The target was protoglobin from Bradyrhizobium.

Target sequence: MSPDWNAIRLDLLGVDEAMRATLREMRPFFARVLPDILARFYDKVRQYDPSCGIPGEDAMQDAIRMQLQHWNLIGGGEFGLAYISSIARFCELNQRAGVAPQWYIGCRLMFVADQLIRAVETEVQVPDGVTAAQAARDKKAEMVKAIAKANMLDTEYMVAHCLGANREARNDSVTDAGDRFRASITLLMNASSEPERSGRAVA

Starting nanobody, numbered sequentially rather than by an antibody scheme: QVQLVESGGGLVQAGGSLRLSCAASGFSVRIDIIYWYRQAPGKEREWVAAIASLFGLIEYADSVKGRFTISRDNAKNTVYLQMNSLKPEDTAVYYCYVEKGREYWGQGTQVTVSA

Computed backbone of the complex, before any changes:
Amino acid sequence: MSPDWNAIRLDLLGVDEAMRATLREMRPFFARVLPDILARFYDKVRQYDPSCGIPGEDAMQDAIRMQLQHWNLIGGGEFGLAYISSIARFCELNQRAGVAPQWYIGCRLMFVADQLIRAVETEVQVPDGVTAAQAARDKKAEMVKAIAKANMLDTEYMVAHCLGANREARNDSVTDAGDRFRASITLLMNASSEPERSGRAVA
Amino acid sequence: QVQLVESGGGLVQAGGSLRLSCAASGFSVRIDIIYWYRQAPGKEREWVAAIASLFGLIEYADSVKGRFTISRDNAKNTVYLQMNSLKPEDTAVYYCYVEKGREYWGQGTQVTVSA
């Protein structure tokens, strides 16, 4: 019979019940720290690429709200239909807004993961006392591992859905979408320049 | 652009079977999540099943689990709902649904299960 590929994927990454429980415990932490992290991310986007599709404060606040809802689903630890639906909705929002994939997939995930890990370092104190200090260090390690695994899983689902959707759109609309998509991927991989070749391919 | 067309509904006796089809255009059933909903007279629309093929995820409502099977045919860009062991309480208009920036519903297909 068909294997449960979602369950296999979660097992491969070691998303066990202990990690799910850690993510659930981290829900208040996510809710507290992510608003500022995301605001700083979008400030960088506007500063670095003022032509992107997030031109105003209202659109930025909507994007932040959607991502907070998404991280609340991650903090549920389930990674099922609701989580996958949130991935799809997030991809559609950014694609309709004209935001390049290197921003909403690559740069966002790298920045958010880094900033969440830094927040663990500053927010979770290591007390005096051998036993209490060890417990705090163990807890911080668990939190960092949970952030890293959630980020890797989020990246895999985002890439699979967002890039797959663009490939299907390319089959329907010949040159423009394909060229923009390939240029966006090249920019993400290169990080220094746009592709020098931007030819049209007609099927 | 995005269109969903259901077919395969009809009248069947309790314990019987039907296979519904949802023919999709304007998007890919392999990439996007396809849902089946149903609405009985005087009741709110309720979720029945979903297939997220890209991720290998299929889910069913508890009321149909073990009796209904969702599947797809990528070549025809079509999703199917095989309904077995039908009960009178399964009587409803069945809809397929996709969300791509907005909600898209098919016109629905009537399923009637007689006692």

All structures and binding outcomes described here were predicted by computation, and none was measured.

## Design 1: I33F

With I33F, predicted binding came out behind the starting design. In CDR1 of the binder, I33 had packed against I84 and S85 on a target helix. With phenylalanine there, the nanobody could not be placed reliably on the target. The ring may have been too bulky for the space that isoleucine filled.

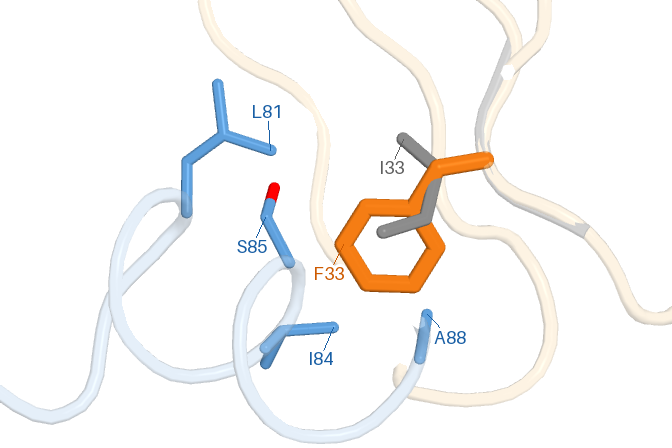
I33F near target L81, I84, S85 and A88, with the variant laid onto the earlier pose, the old side chain in gray, the new one in orange and target residues in blue. These views use one predicted model apiece and draw its polar contacts as dashes; the description keeps to bonds found in a majority of the models.

## Design 2: I33P and F55M

I33P with F55M lowered predicted binding relative to the start, and the complex had no dependable model. In CDR2, F55 had rested against target I84, Y157, A160 and H161, with backbone hydrogen bonds to target N6 and R9. Methionine exchanged its ring for a flexible chain, while proline at 33 removed a backbone NH and constrained CDR1. Either replacement could have been responsible.

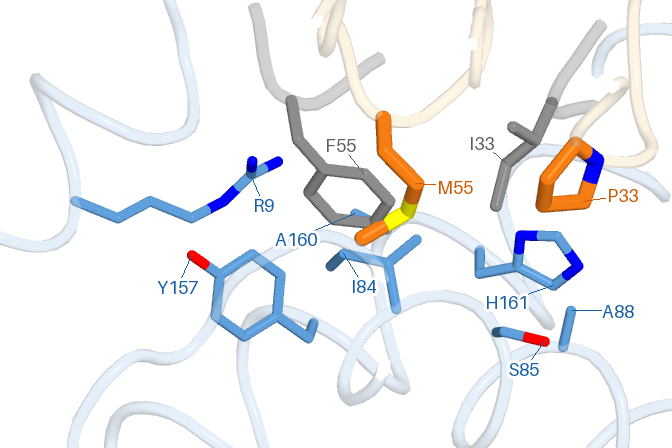
F55M and I33P beside target R9, I84, S85, A88, Y157, A160 and H161.

## Design 3: I31R and F55M

In the presence of I31R and F55M, modelled binding appeared weaker than at the start, with the nanobody's position uncertain. I31 in CDR1 had lain against target G164, A165 and E168. Such small residues leave a helix surface open to close nonpolar packing, which may have suited a long, charged arginine poorly. F55M again came with a partner, so its own effect remained unknown.

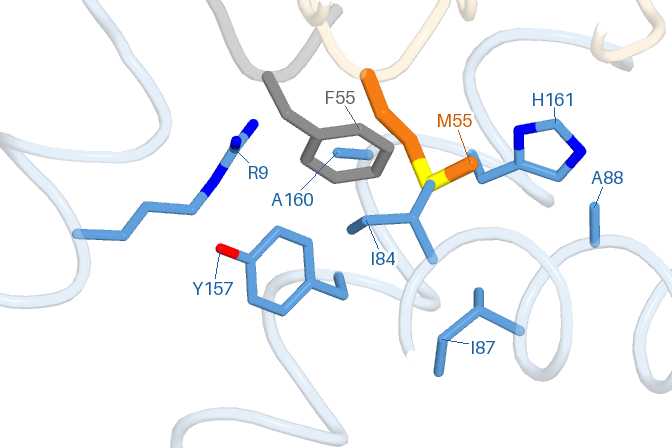
F55M among target R9, I84, I87, A88, Y157, A160 and H161.

## Design 4: I31T and I58T

The binding outlook for I31T with I58T was likely negative, and no trustworthy arrangement emerged. Threonine kept the branching of I31 but offered less nonpolar surface to target G164 and A165. I58 in CDR2 had made no consistent contact with the target. That made position 31 the more obvious suspect, although I58T could have acted through the nanobody's own structure.

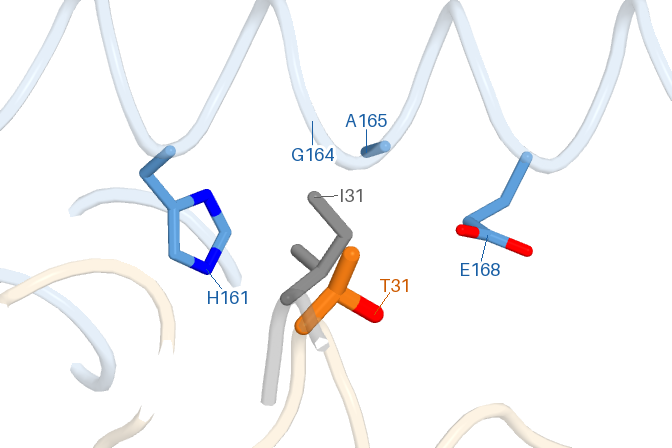
I31T next to target H161, G164, A165 and E168.

## Design 5: S28G and F55Y

S28G with F55Y was predicted to fall behind the starting design, and its placement was unresolved. S28 in CDR1 had touched target E168, and glycine removed that side chain while probably loosening the loop. Tyrosine added a hydroxyl to a ring already close to target I84 and Y157. Loop flexibility and crowding were both plausible causes.

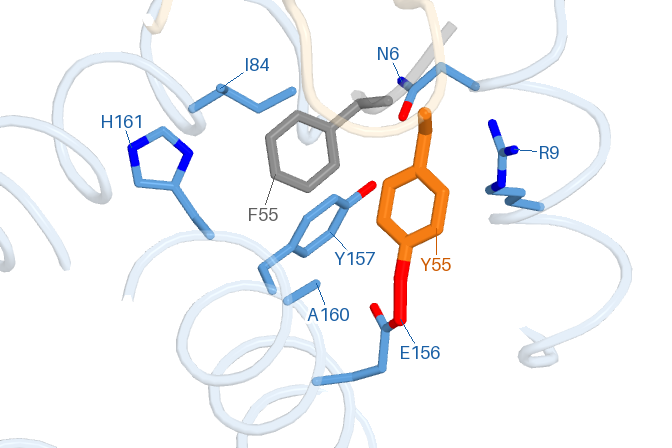
F55Y with target N6, R9, I84, E156, Y157, A160 and H161.

## Design 6: G56F and E59G

Computed binding deteriorated with G56F and E59G, both in CDR2, and the model gave no credible complex. G56 had only grazed the target's N-terminal stretch from P3 to N6, while E59 had packed against target L81. A large ring might have crowded that stretch or strained the loop, and glycine at 59 left no side chain to cover L81.

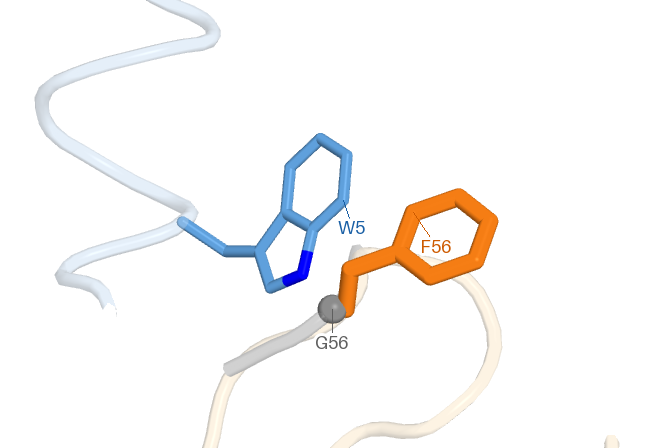
G56F near target W5.

## Design 7: E99Q

With E99Q, predicted binding appeared diminished, and the nanobody lacked a well-defined position. E99 in CDR3 had formed a salt bridge with target R89. Glutamine is similar in size and still polar, but uncharged, so it presumably gave up that attraction without offering anything in return.

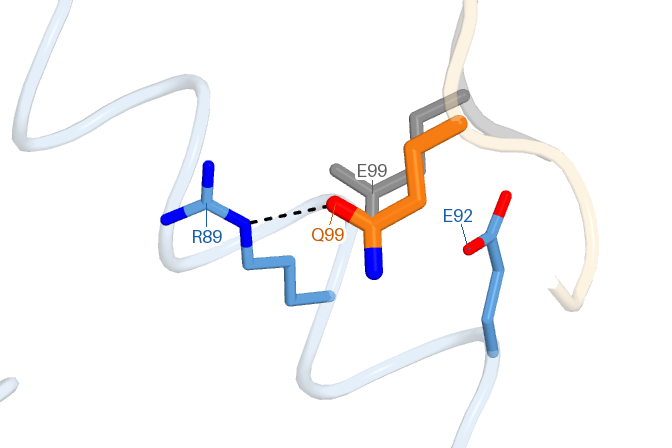
E99Q beside target R89 and E92.

## Design 8: A52R and R102D

The predicted outlook for A52R with R102D was unfavorable, with no reliable placement. A52 in CDR2 had only brushed target I84, and a large, charged side chain may have fitted badly beside that nonpolar residue. R102 in CDR3 had no persistent target contact, so any effect of reversing its charge could not be read from the interface.

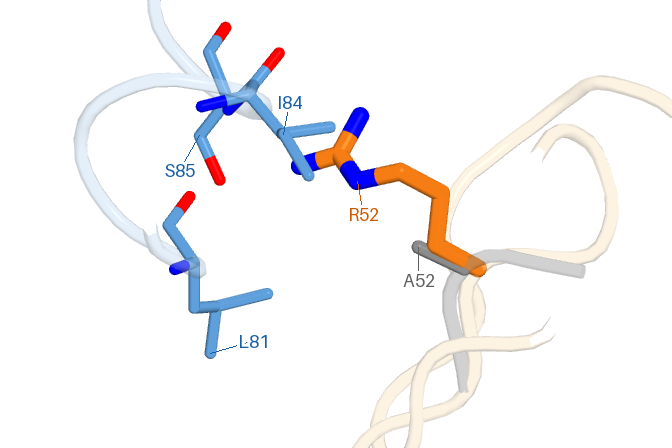
A52R near target L81, I84 and S85, with the variant laid onto the earlier pose.

## Design 9: G56A and G101S

G56A with G101S came out behind the start in predicted binding, and the modelled complex was too uncertain to interpret. G56 had sat at the edge of the target's N-terminal stretch, and G101 in CDR3 had made a backbone hydrogen bond to target R96. Even small side chains restrict the backbone angles open to glycine, but the contacts did not show which replacement mattered.

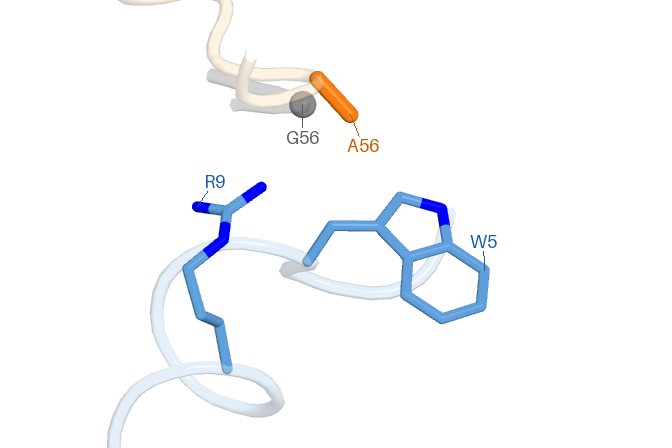
G56A near target W5 and R9.

## Design 10: L57T

Predicted binding declined with L57T, which left the nanobody without a convincing position. L57 in CDR2 had packed against target N6, G80, L81 and I84. The shorter, more polar threonine probably could not cover this largely nonpolar patch. The starting sequence remained the best design so far.

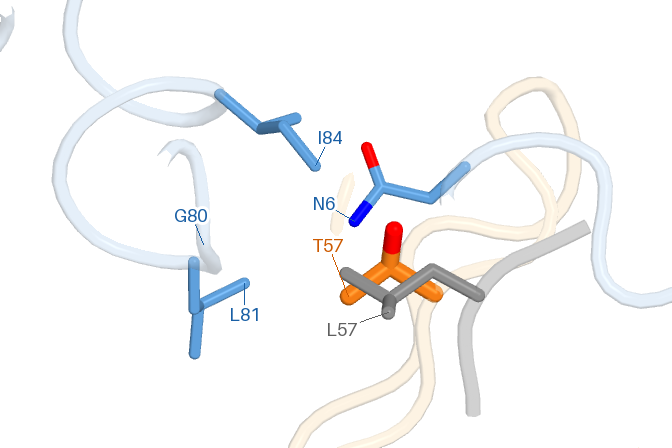
L57T facing target N6, G80, L81 and I84.

## Design 11: D32Y and E99M

In the presence of D32Y and E99M, predicted binding appeared greatly enhanced. D32 in CDR1 had made only glancing contact with target H161. Y32 packed against target E92, H161 and E168 and hydrogen-bonded to E92, and it also removed a negative charge from an acidic neighborhood. M99 traded the salt bridge with target R89 for packing against R89, E92 and L93. Unlike glutamine, methionine offered a nonpolar chain to the leucine and the hydrocarbon stems of the charged residues, which may have offset the lost charge.

Elsewhere, binder E103 took over the salt bridge with R89, and binder S28 and G101 gained backbone hydrogen bonds to target E168 and E92, respectively. Binder R30 lost its salt bridge with E168, while Y35 and F55 lost packing on target L81 and H161. Neither replacement could be credited alone, and both were carried forward.

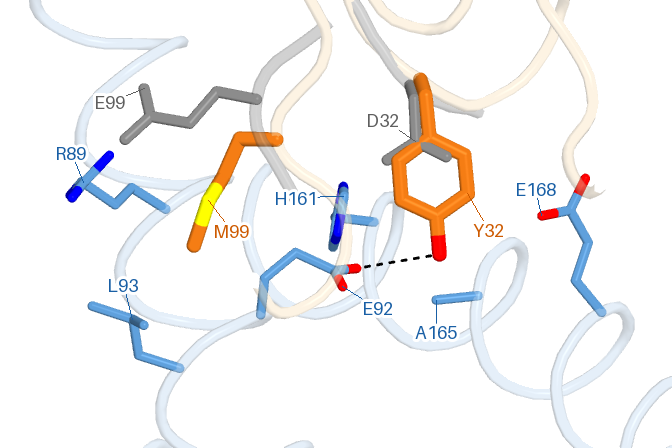
D32Y and E99M with target R89, E92, L93, H161, A165 and E168.

## Design 12: G101W

For G101W, the binding outlook was likely negative against the best design so far. Tryptophan packed against target R96, but the backbone hydrogen bond from G101 to target E92 disappeared. The nanobody also shifted, and binder E103 lost its salt bridge with target R89. Accommodating the rigid ring seems to have cost more than its packing returned.

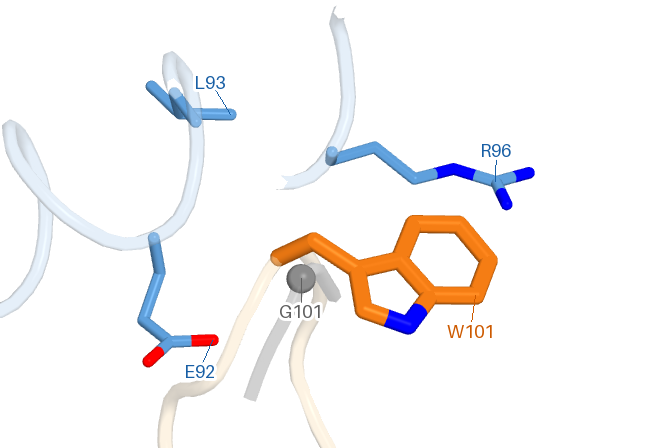
G101W beside target E92, L93 and R96, with the old binder laid onto the new pose.

## Design 13: I31L and I33M

I31L with I33M was predicted to fall far behind the best design so far, and no dependable complex was found. Binder I31 had packed against target G164, and I33 against target I84. Both replacements stayed hydrophobic but gave up isoleucine's branching next to the backbone. Shape therefore seemed to matter at one or both positions.

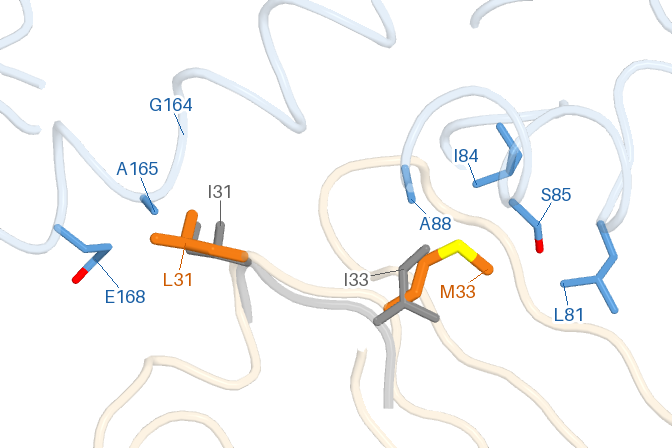
I31L and I33M with target L81, I84, S85, A88, G164, A165 and E168.

## Design 14: F27H and K100Y

Modelled binding deteriorated sharply with F27H and K100Y, leaving the nanobody's placement in doubt. F27 in CDR1 had only skimmed target E168, and K100 in CDR3 had been in light contact with target E92 and E168. Those contacts did not explain so large a loss. Histidine may have weakened the internal support of CDR1, or the lysine's charge may have helped near the glutamates.

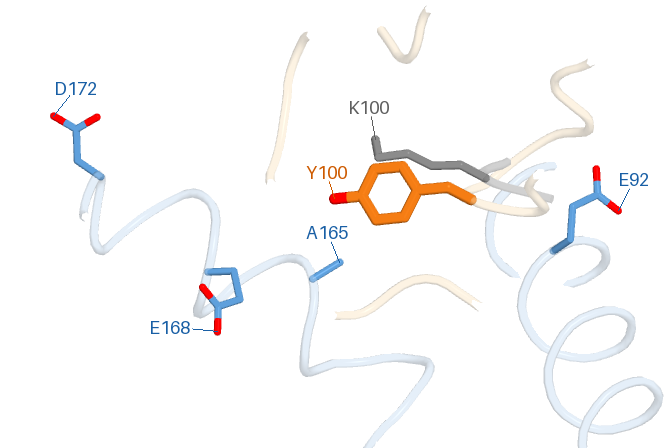
K100Y near target E92, A165, E168 and D172.

## Design 15: Y32R and G101R

With Y32R and G101R, predicted binding appeared stronger than in the best design so far. Where Y32 had hydrogen-bonded to target E92 and packed against E92, H161 and E168, R32 formed salt bridges with both glutamates and kept the packing on E168. R101 retained the backbone hydrogen bond to E92 and lay against target Q95 and R96, its flexible chain perhaps fitting where tryptophan's ring had not. Binder K100 also gained a salt bridge with E168.

Positive charge appeared to suit this acidic patch, though the contributions of the two arginines could not be separated. Both were carried forward.

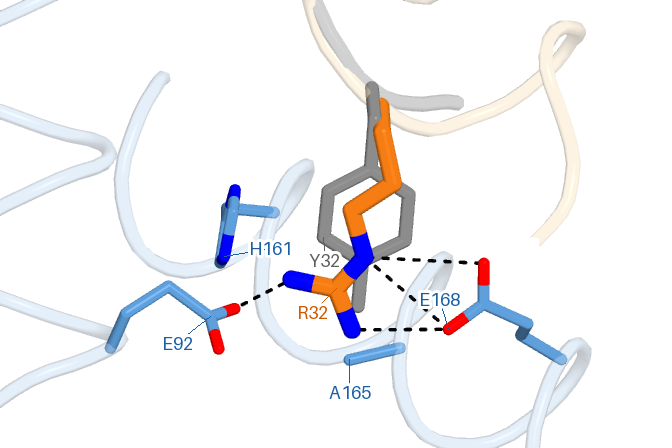
Y32R among target E92, H161, A165 and E168.

## Design 16: F55A

The binding outlook for F55A was likely positive, and it became the best design so far. F55 had packed against target I84, Y157, A160 and H161, with a backbone hydrogen bond to target R9. A55 still touched I84 and Y157, and its backbone bonded to that of target N6. Neighboring binder L54 now packed against Y157, A160 and H161.

Removing the ring apparently let CDR2 settle so that leucine covered this surface, something the larger methionine and tyrosine may not have allowed. The predicted gain came despite binder I31 and K100 losing their packing and salt bridge, respectively, with target E168.

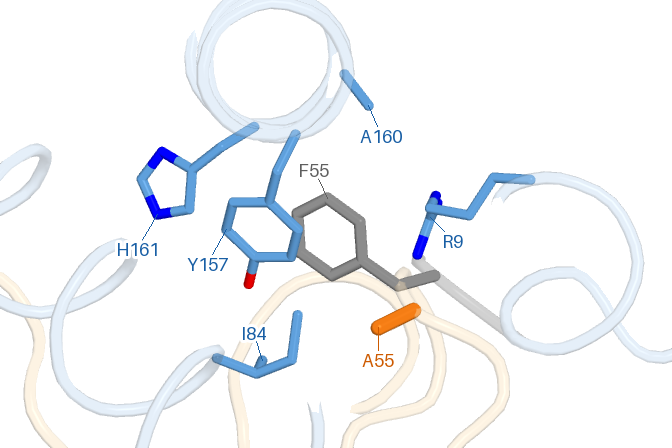
F55A with target R9, I84, Y157, A160 and H161.

## Design 17: S28T and L54T

S28T with L54T came out far behind the best design so far in predicted binding. T28 kept the backbone hydrogen bond to target E168 but lost serine's packing there. T54 made a backbone hydrogen bond to target R9 but gave up leucine's packing on target Y157, A160 and H161. Binder M99 also lost its packing on target R89. Uncovering the surface beneath L54 was the likeliest cause, although that replacement was not tried alone.

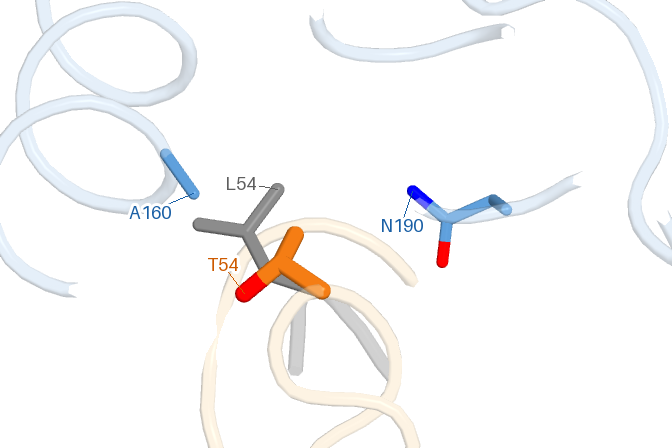
L54T with target A160 and N190, shown with the old binder laid onto the new pose.

## Design 18: L57Y and E59A

Computed binding fell steeply with L57Y and E59A, and the complex could not be modelled with confidence. Binder L57 had fitted against target N6, G80, L81 and I84, while E59 had packed on L81 and hydrogen-bonded to its backbone. Tyrosine may have been too large where threonine had seemed too small, and alanine could not supply the glutamate's side-chain hydrogen bond.

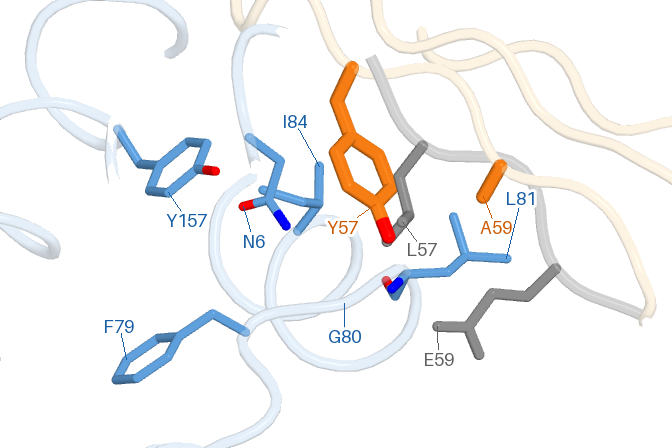
L57Y and E59A near target N6, F79, G80, L81, I84 and Y157.

## What the predictions favored

Design 16 was the best overall, carrying D32R, F55A, E99M and G101R relative to the start. Its predicted binding was far better than the starting nanobody's, and its interface was modelled with confidence.

Final sequence: QVQLVESGGGLVQAGGSLRLSCAASGFSVRIRIIYWYRQAPGKEREWVAAIASLAGLIEYADSVKGRFTISRDNAKNTVYLQMNSLKPEDTAVYYCYVMKRREYWGQGTQVTVSA

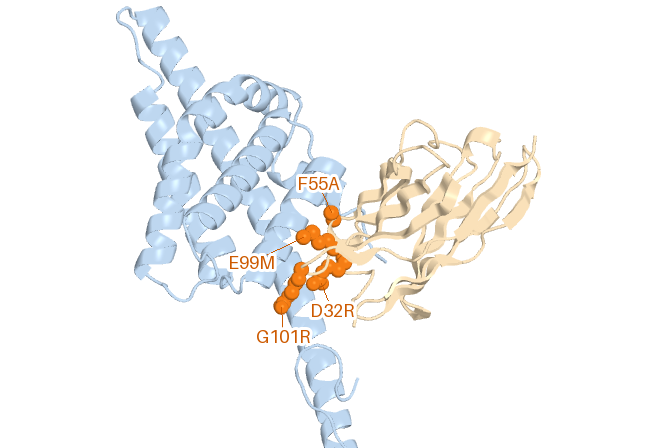
The whole final complex, with the target in pale blue, the binder in pale orange and side chains that differ from the start as orange spheres.

The predictions favored closely fitted nonpolar side chains around target L81 and I84, supplied by binder I33, W47, A50 and L57. Binder Y35 and E59 added hydrogen bonds to target S85 and the backbone of L81. Across target Y157, A160 and H161, the preferred arrangement was leucine at binder position 54 with a small alanine at 55. Nearby, binder I31 covered target G164, and S28 made a backbone hydrogen bond to target E168.

On the charged side, the best model placed binder R32 between target E92 and E168, the nonpolar M99 against target R89, E92 and L93, and the flexible R101 along target Q95 and R96. These residues arrived in paired replacements, so their individual worth was less certain than that of A55.

The clearest replacements to avoid were those predicted to weaken binding on their own: phenylalanine at binder position 33, threonine at 57, glutamine at 99 and tryptophan at 101. Paired replacements also argued for caution in changing I31, L54, G56 or E59, since every design that did so was predicted to bind less well.